Researcher: The site on the small subunit of an archaeal phosphomevalonate dehydratase mixes aromatic and aliphatic side chains with a few charged ones. How does a helical minibinder cover the oily surface while accommodating those charges?

The target sequence is MPLILKGRGLVKSKTEGEALVSNQPISFVGGVDPDTGVVIEKGHELEGRSIKGKVLVFPFGKGTTYNPFAIFAMKKRETAPAAIINVKTEEIVLTGAILAEIPFVDRLDKDPLKLIESDDYVKVDGIPAR

The starting binder is SIKEIRMKAIIKSIFELYAQYQKDIKYLVNNKGAKPSDPEYQEKEKSFSKQMRILISQLVKVVIEN

A model of the two together, with the target as the first chain:
Amino acid sequence: MPLILKGRGLVKSKTEGEALVSNQPISFVGGVDPDTGVVIEKGHELEGRSIKGKVLVFPFGKGTTYNPFAIFAMKKRETAPAAIINVKTEEIVLTGAILAEIPFVDRLDKDPLKLIESDDYVKVDGIPAR
Amino acid sequence: SIKEIRMKAIIKSIFELYAQYQKDIKYLVNNKGAKPSDPEYQEKEKSFSKQMRILISQLVKVVIEN
Repeated sequence: MPLILKGRGLVKSKTEGEALVSNQPISFVGGVDPDTGVVIEKGHELEGRSIKGKVLVFPFGKGTTYNPFAIFAMKKRETAPAAIINVKTEEIVLTGAILAEIPFVDRLDKDPLKLIESDDYVKVDGIPAR
Repeated sequence: SIKEIRMKAIIKSIFELYAQYQKDIKYLVNNKGAKPSDPEYQEKEKSFSKQMRILISQLVKVVIEN
């Protein structure tokens, strides 16, 4: 039976794909190669994995740069994730998803890091709550 | 809708700020040989980050508020 997690869709769109899950925060500026979508941050649990086309699940973004265009650039280069699921919304990642029109969901009623495993097939409905 | 109009205006400002920042950095690099470690370059990054933070906060507020 499918597992349904209900949350707050902050970017309108529907998508689906294989999940890629990290318990560690992700930096899109400097932590992911924009030309390949590969996580390049040394020591990151996803190092060497590509986020391209994945339903990317992680707790929150990290980094000190207020530049939301990293995700937008990946979208233009066709290396962006298909969707983003965060535990704690970080403004810069959310803004990047808005600019790139990538479905973004947070505030799920159950912990996605515990319930979603990498390679699970996930459907995401990013239509905002009323 | 009013929400969509506000979002689009803020998004436009974000793109315009980024485009101006890119022009300013290109000018510093091409005409002054500036590198990321140079104070003038770093001041541009700091100014951009300050302005972008304001616009990001405004956009997020519109997106999250009902």

Modeller: Every structure and outcome here comes from prediction, not measurement. The binder's first helix lies against target Phe69, Phe72 and Leu99, while its second runs from target Tyr66 past Glu91 and Ile98 to Leu10. Each variant is compared with the best design so far, the reference.

Researcher: What happens with leucine 59 to serine and valine 60 to arginine, in the second helix?

Modeller: The variant is a far poorer predicted binder, with no reliable pose. Binder Leu59 touches target Ile98, and Val60 meets target Glu91 and Leu94. Making both polar probably strips away useful nonpolar cover.

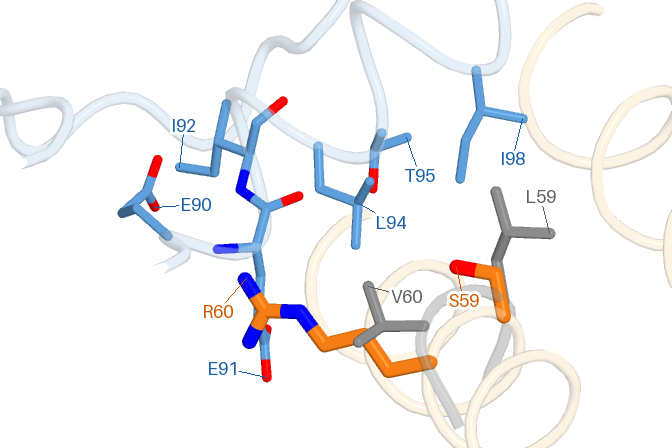
Binder Ser59 and Arg60, overlaid on the reference pose near target Glu91, Leu94 and Ile98, with old side chains gray, new ones orange and target residues blue. Each close-up shows one of several predicted models, with close polar atoms joined by dashes; only those that persist from model to model count as bonds in the text.

Researcher: And methionine 52 to phenylalanine with arginine 53 to lysine?

Modeller: That underperforms in silico. The ring at binder position 52 adds target Tyr66 and Phe69 to the existing Pro68 contact, but Lys53 only grazes Tyr66, where arginine rested, and binder Phe48 loses target Asn67. The extra bulk may disturb neighbouring contacts.

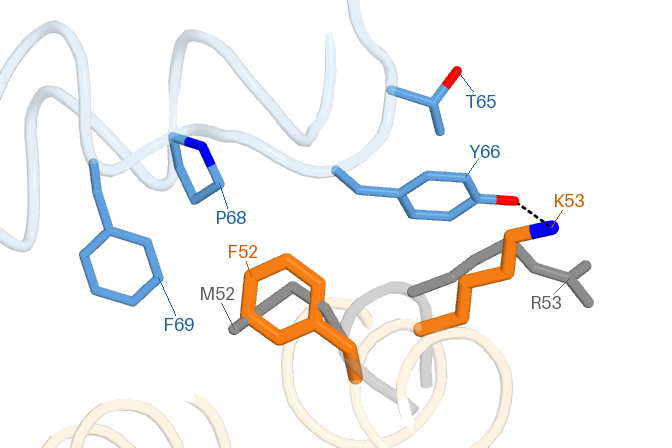
Methionine 52 to phenylalanine and arginine 53 to lysine, beside target Tyr66, Pro68 and Phe69.

Researcher: What about arginine 53 to tyrosine and leucine 59 to asparagine?

Modeller: The pair is predicted to be neutral, but the pose changes. Binder Tyr53 meets target Arg107 instead of Tyr66, and Asn59 trades target Ile98 for Ile127, with a hydrogen bond between backbones. This says little about the original site, and the reference stays.

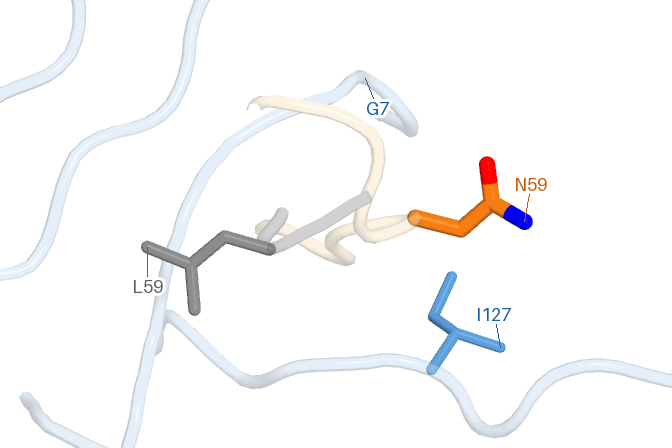
Leucine 59 to asparagine near target Gly7 and Ile127, with the old binder overlaid on the new pose.

Researcher: Isoleucine 14 to histidine, in the first helix, with arginine 53 to tryptophan?

Modeller: Together they are predicted to diminish binding. Binder His14 keeps target Phe69 and Leu99, and Trp53 keeps target Tyr66. Binder Ile11 and Met52 even gain partners, so the contacts don't explain the decline.

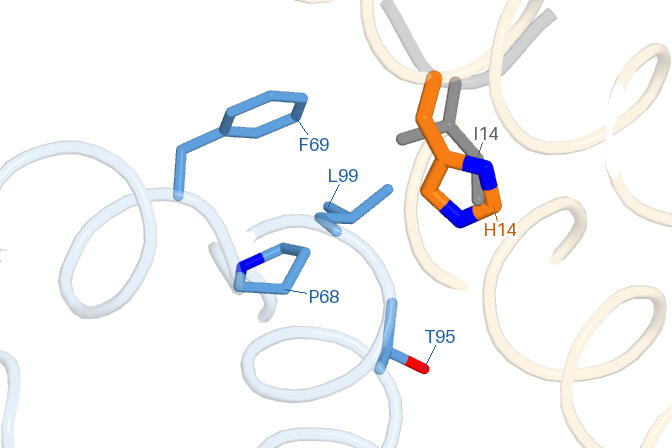
Isoleucine 14 to histidine, beside target Phe69 and Leu99.

Researcher: How do phenylalanine 48 to tryptophan and leucine 59 to phenylalanine fare?

Modeller: The variant is predicted to bind more weakly. Binder Trp48 reaches target Tyr66 as well as Asn67, and Phe59 reaches target Thr95 as well as Ile98. However, binder Val63 leaves target Leu10, so the larger rings may prop the helix end away.

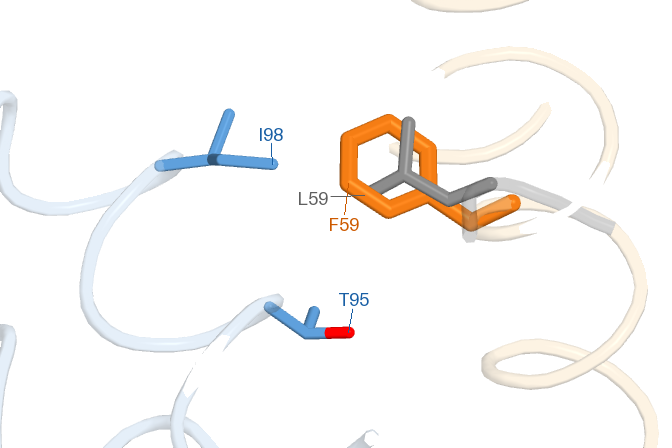
Leucine 59 to phenylalanine, beside target Thr95 and Ile98.

Researcher: And serine 13 to aspartate with arginine 53 to lysine?

Modeller: Predicted binding is essentially unchanged. Binder position 13 has no lasting target contact either way, and Lys53 lies on target Tyr66 as arginine does, although binder Phe48 loses target Asn67. Lysine seems tolerable, which casts suspicion on Phe52 in the earlier pairing.

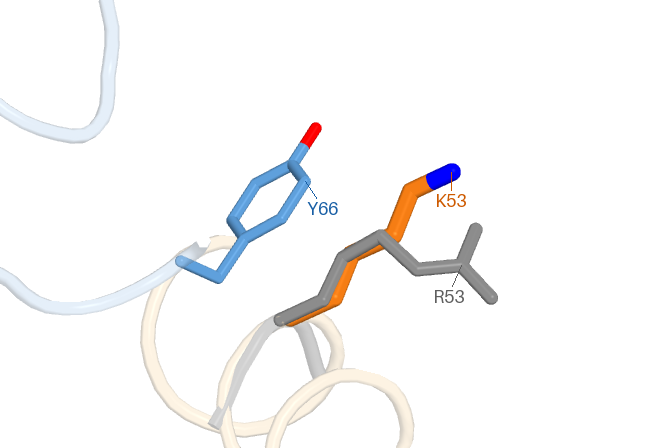
Arginine 53 to lysine, beside target Tyr66.

Researcher: What of phenylalanine 15 to glutamate and tyrosine 27 to aspartate?

Modeller: They are predicted to be deleterious. Binder Phe15 spans target Phe69, Phe72 and Leu99, whereas glutamate retains only Phe69, and binder Phe48 again loses target Asn67. Position 27 stays off the interface, so putting a charge on that oily patch is the likelier cause.

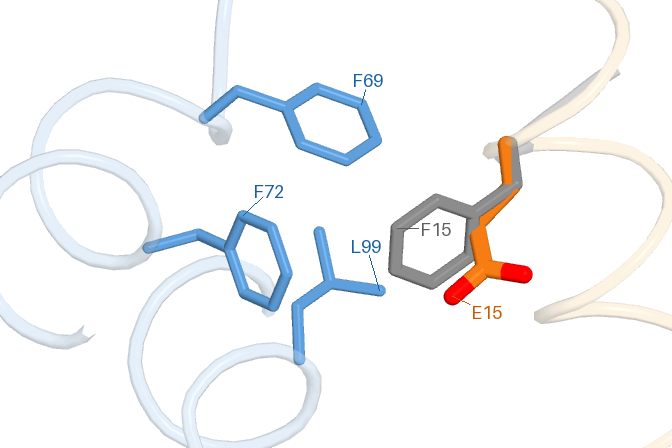
Phenylalanine 15 to glutamate, beside target Phe69, Phe72 and Leu99.

Researcher: At the end of the second helix, valine 63 to phenylalanine and isoleucine 64 to phenylalanine?

Modeller: This variant outperforms the reference in silico and replaces it. Binder Phe63 keeps target Leu10 and Ile98 and adds Leu94, while Phe64 swaps target Arg8 for Leu10 and Leu94. Binder Leu59 loses target Ile98, but the two rings plausibly compensate by covering the leucines more fully.

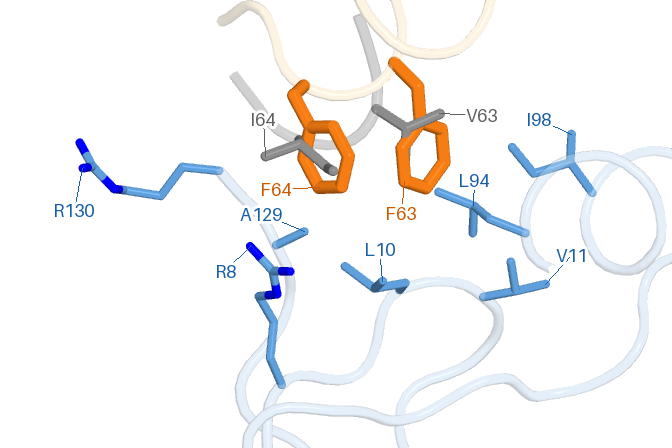
Valine 63 and isoleucine 64, each to phenylalanine, near target Arg8, Leu10, Leu94 and Ile98.

Researcher: With those rings carried forward, what about isoleucine 11 to histidine and phenylalanine 48 to leucine?

Modeller: Predicted binding falls sharply, and no dependable pose emerges. In the reference, binder Ile11 rests on target Leu99 and Phe48 on target Asn67. This variant alone cannot show which edit matters.

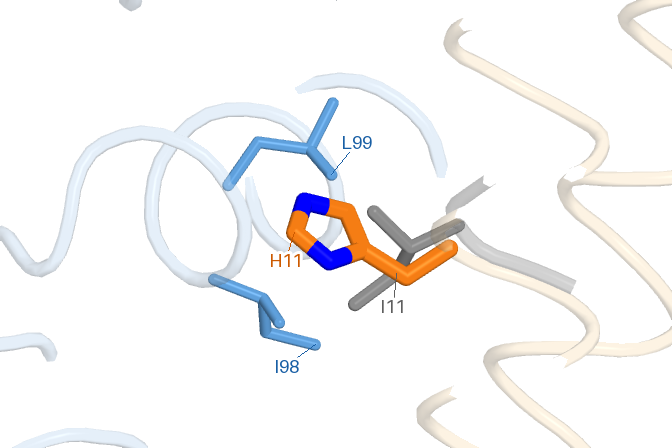
Isoleucine 11 to histidine, near target Ile98 and Leu99.

Researcher: And phenylalanine 48 to leucine with asparagine 66 to threonine, at the binder's tip?

Modeller: The variant performs about like the reference in silico. Binder Leu48 gives up target Asn67, and Thr66 loses a glancing contact with target Arg130. Both contacts look dispensable, which implicates His11, alone or combined with Leu48, in the previous variant.

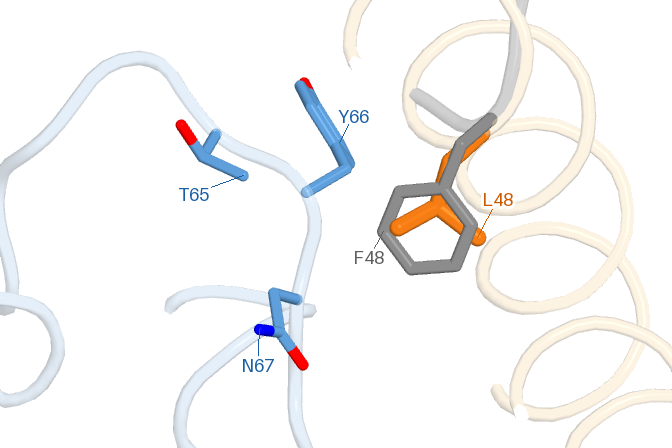
Phenylalanine 48 to leucine, near target Tyr66 and Asn67.

Researcher: Methionine 7 to glutamine with phenylalanine 48 to tyrosine?

Modeller: That pairing is predicted to be strongly deleterious. Binder Gln7 loses methionine's faint touch on target Ile98. Tyr48 exchanges packing against target Asn67 for a hydrogen bond to the backbone of target Tyr66, which binder Ser49 now touches too. These modest shifts don't account for so large a drop.

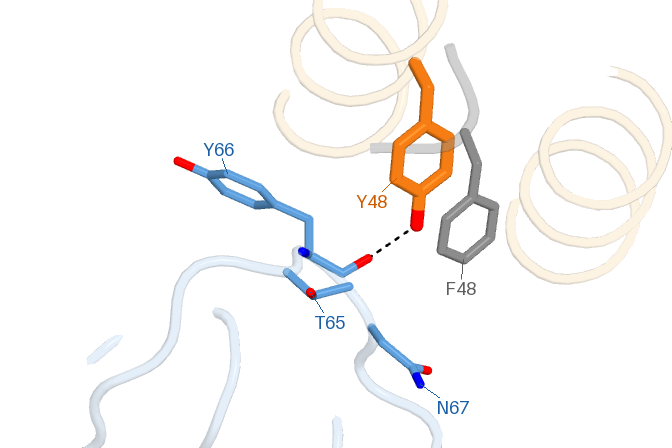
Phenylalanine 48 to tyrosine, near target Tyr66 and Asn67.

Researcher: How about phenylalanine 15 to glutamate with arginine 53 to glutamate?

Modeller: It is a poorer predicted binder. Binder Glu15 keeps target Phe69 but loses Phe72. Glu53 still touches target Tyr66, without the hydrogen bond arginine makes in this reference. Despite contacts gained elsewhere, both Glu15 variants underperform, suggesting that the ring matters.

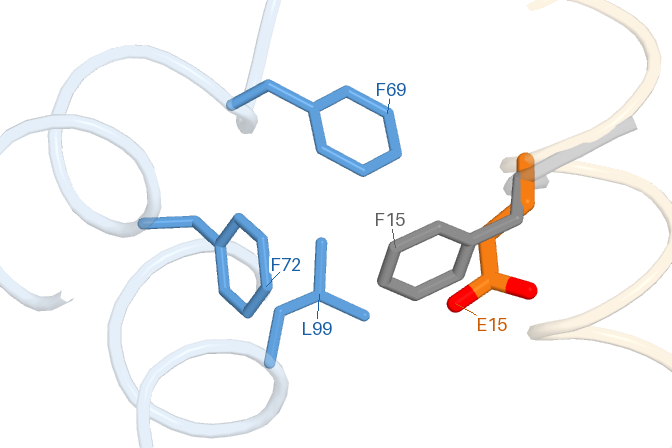
Phenylalanine 15 to glutamate, shown with target Phe69, Phe72 and Leu99.

Researcher: What do isoleucine 14 to glutamine and serine 57 to lysine do?

Modeller: They are predicted to boost binding, and this becomes the reference. Binder Gln14 keeps target Phe69, while Lys57 replaces serine's hydrogen bond to target Glu91 with a salt bridge. Binder Met52 also gains target Phe69, and Leu59 regains target Ile98. Charge pairing is a plausible reason, though neither edit is isolated.

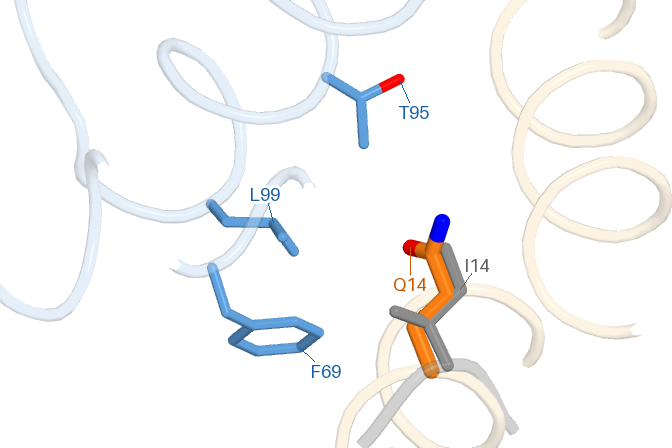
Isoleucine 14 to glutamine, near target Phe69, Thr95 and Leu99.

Researcher: And tyrosine 18 to lysine with arginine 53 to phenylalanine?

Modeller: The variant is predicted to bind much more weakly, and its placement is uncertain. Binder Tyr18 lies against target Phe69, and Arg53 against target Tyr66. Losing the ring at 18, the long cationic chain at 53, or both could be responsible.

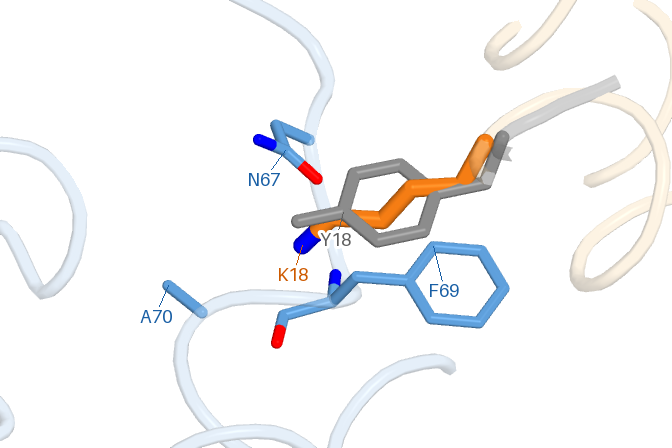
Tyrosine 18 to lysine, overlaid on the reference pose near target Asn67, Phe69 and Ala70.

Researcher: Isoleucine 56 to valine and leucine 59 to tyrosine?

Modeller: These underperform heavily in silico. Binder Val56 keeps target Tyr66, Pro68, Glu91 and Thr95, but Tyr59 holds target Ile98 while losing Thr95, and binder Phe63 leaves target Leu94. As with Phe59, a ring here may unseat the helix end, although the shorter valine could also pack less snugly.

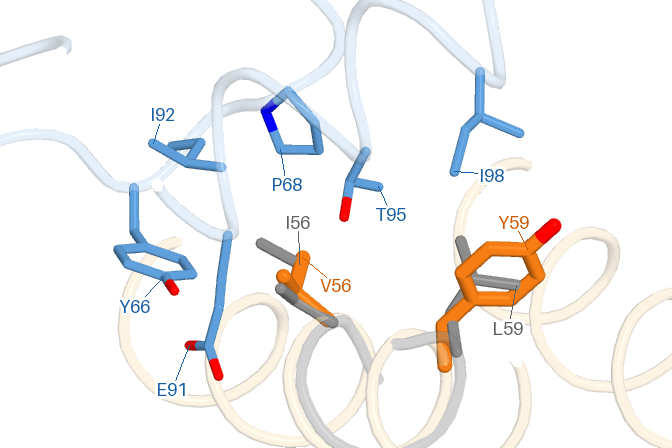
Isoleucine 56 to valine and leucine 59 to tyrosine, near target Pro68, Glu91, Thr95 and Ile98.

Researcher: What about isoleucine 11 to lysine and tyrosine 18 to histidine?

Modeller: The pair is predicted to be beneficial and joins the reference. Binder Lys11 still touches target Leu99, and His18 still touches target Phe69, so the contacts leave the gain unexplained. Lysine's flexible carbon chain may cover the leucine in a way His11 cannot, while histidine preserves a ring at 18.

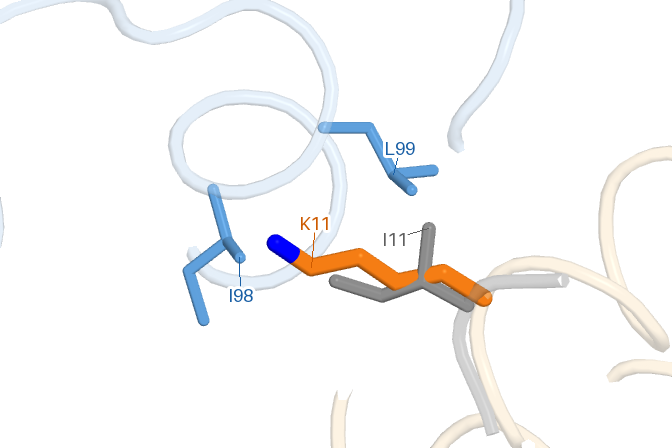
Isoleucine 11 to lysine, beside target Ile98 and Leu99.

Researcher: And serine 49 to alanine with phenylalanine 63 to arginine?

Modeller: The result is a much poorer predicted binder. Binder Ala49 keeps target Tyr66. Arg63 still touches target Leu10 and hydrogen bonds to the backbone of target Gly9 and Leu10, but loses Ile98. Those bonds, and binder Phe64's new contact with target Arg8, probably cannot repay the lost nonpolar cover.

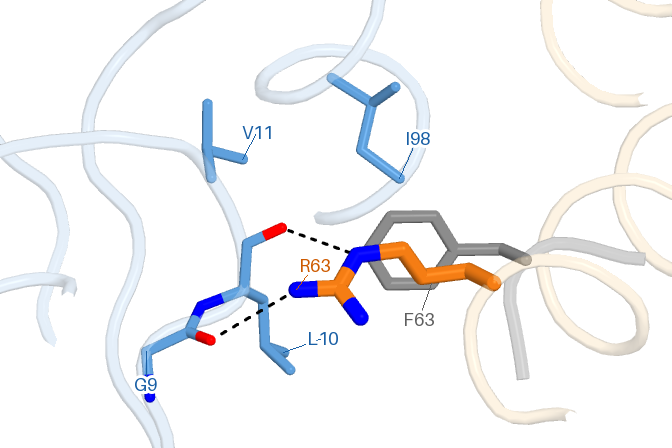
Phenylalanine 63 to arginine, near target Gly9, Leu10 and Ile98.

Researcher: Which design is best overall?

Modeller: The one carrying Lys11, Gln14, His18, Lys57, Phe63 and Phe64. It is a far better predicted binder than the start, with a confidently modelled interface.

Its sequence is SIKEIRMKAIKKSQFELHAQYQKDIKYLVNNKGAKPSDPEYQEKEKSFSKQMRILIKQLVKVFFEN

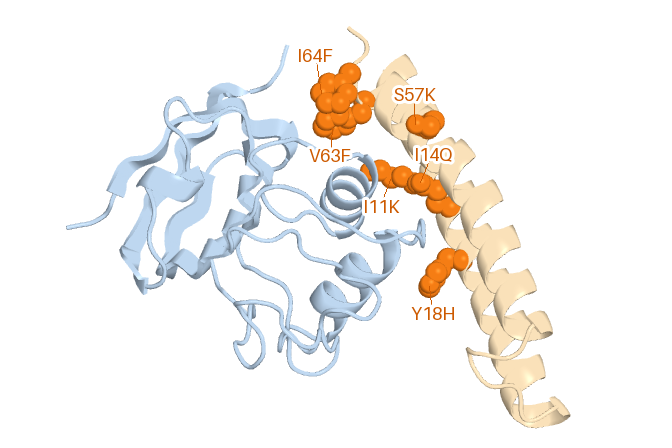
The final complex, with the target pale blue, the binder pale orange and side chains that differ from the start as orange spheres.

Researcher: So what does this target want from a binder?

Modeller: The predictions favor a nonpolar core with aromatic anchors: binder Phe15 over target Phe69, Phe72 and Leu99, and binder Phe63 and Phe64 over target Leu10, Leu94 and Ile98. Between them, they favor aliphatic side chains, with binder Met52, Ile56, Leu59 and Val60 following the target from Pro68 to Ile98.

Binder Lys57 suits target Glu91, and arginine or lysine at 53 suits target Tyr66. Binder positions 11, 14 and 18 accept lysine, glutamine and histidine while keeping their contacts.

Because the edits come in pairs, the cautions are inferences. The predictions disfavor charges at binder positions 15 and 63, rings at 52 and 59, and histidine at 11. An added contact or hydrogen bond is no guarantee of tighter predicted binding, especially when neighbouring packing is lost.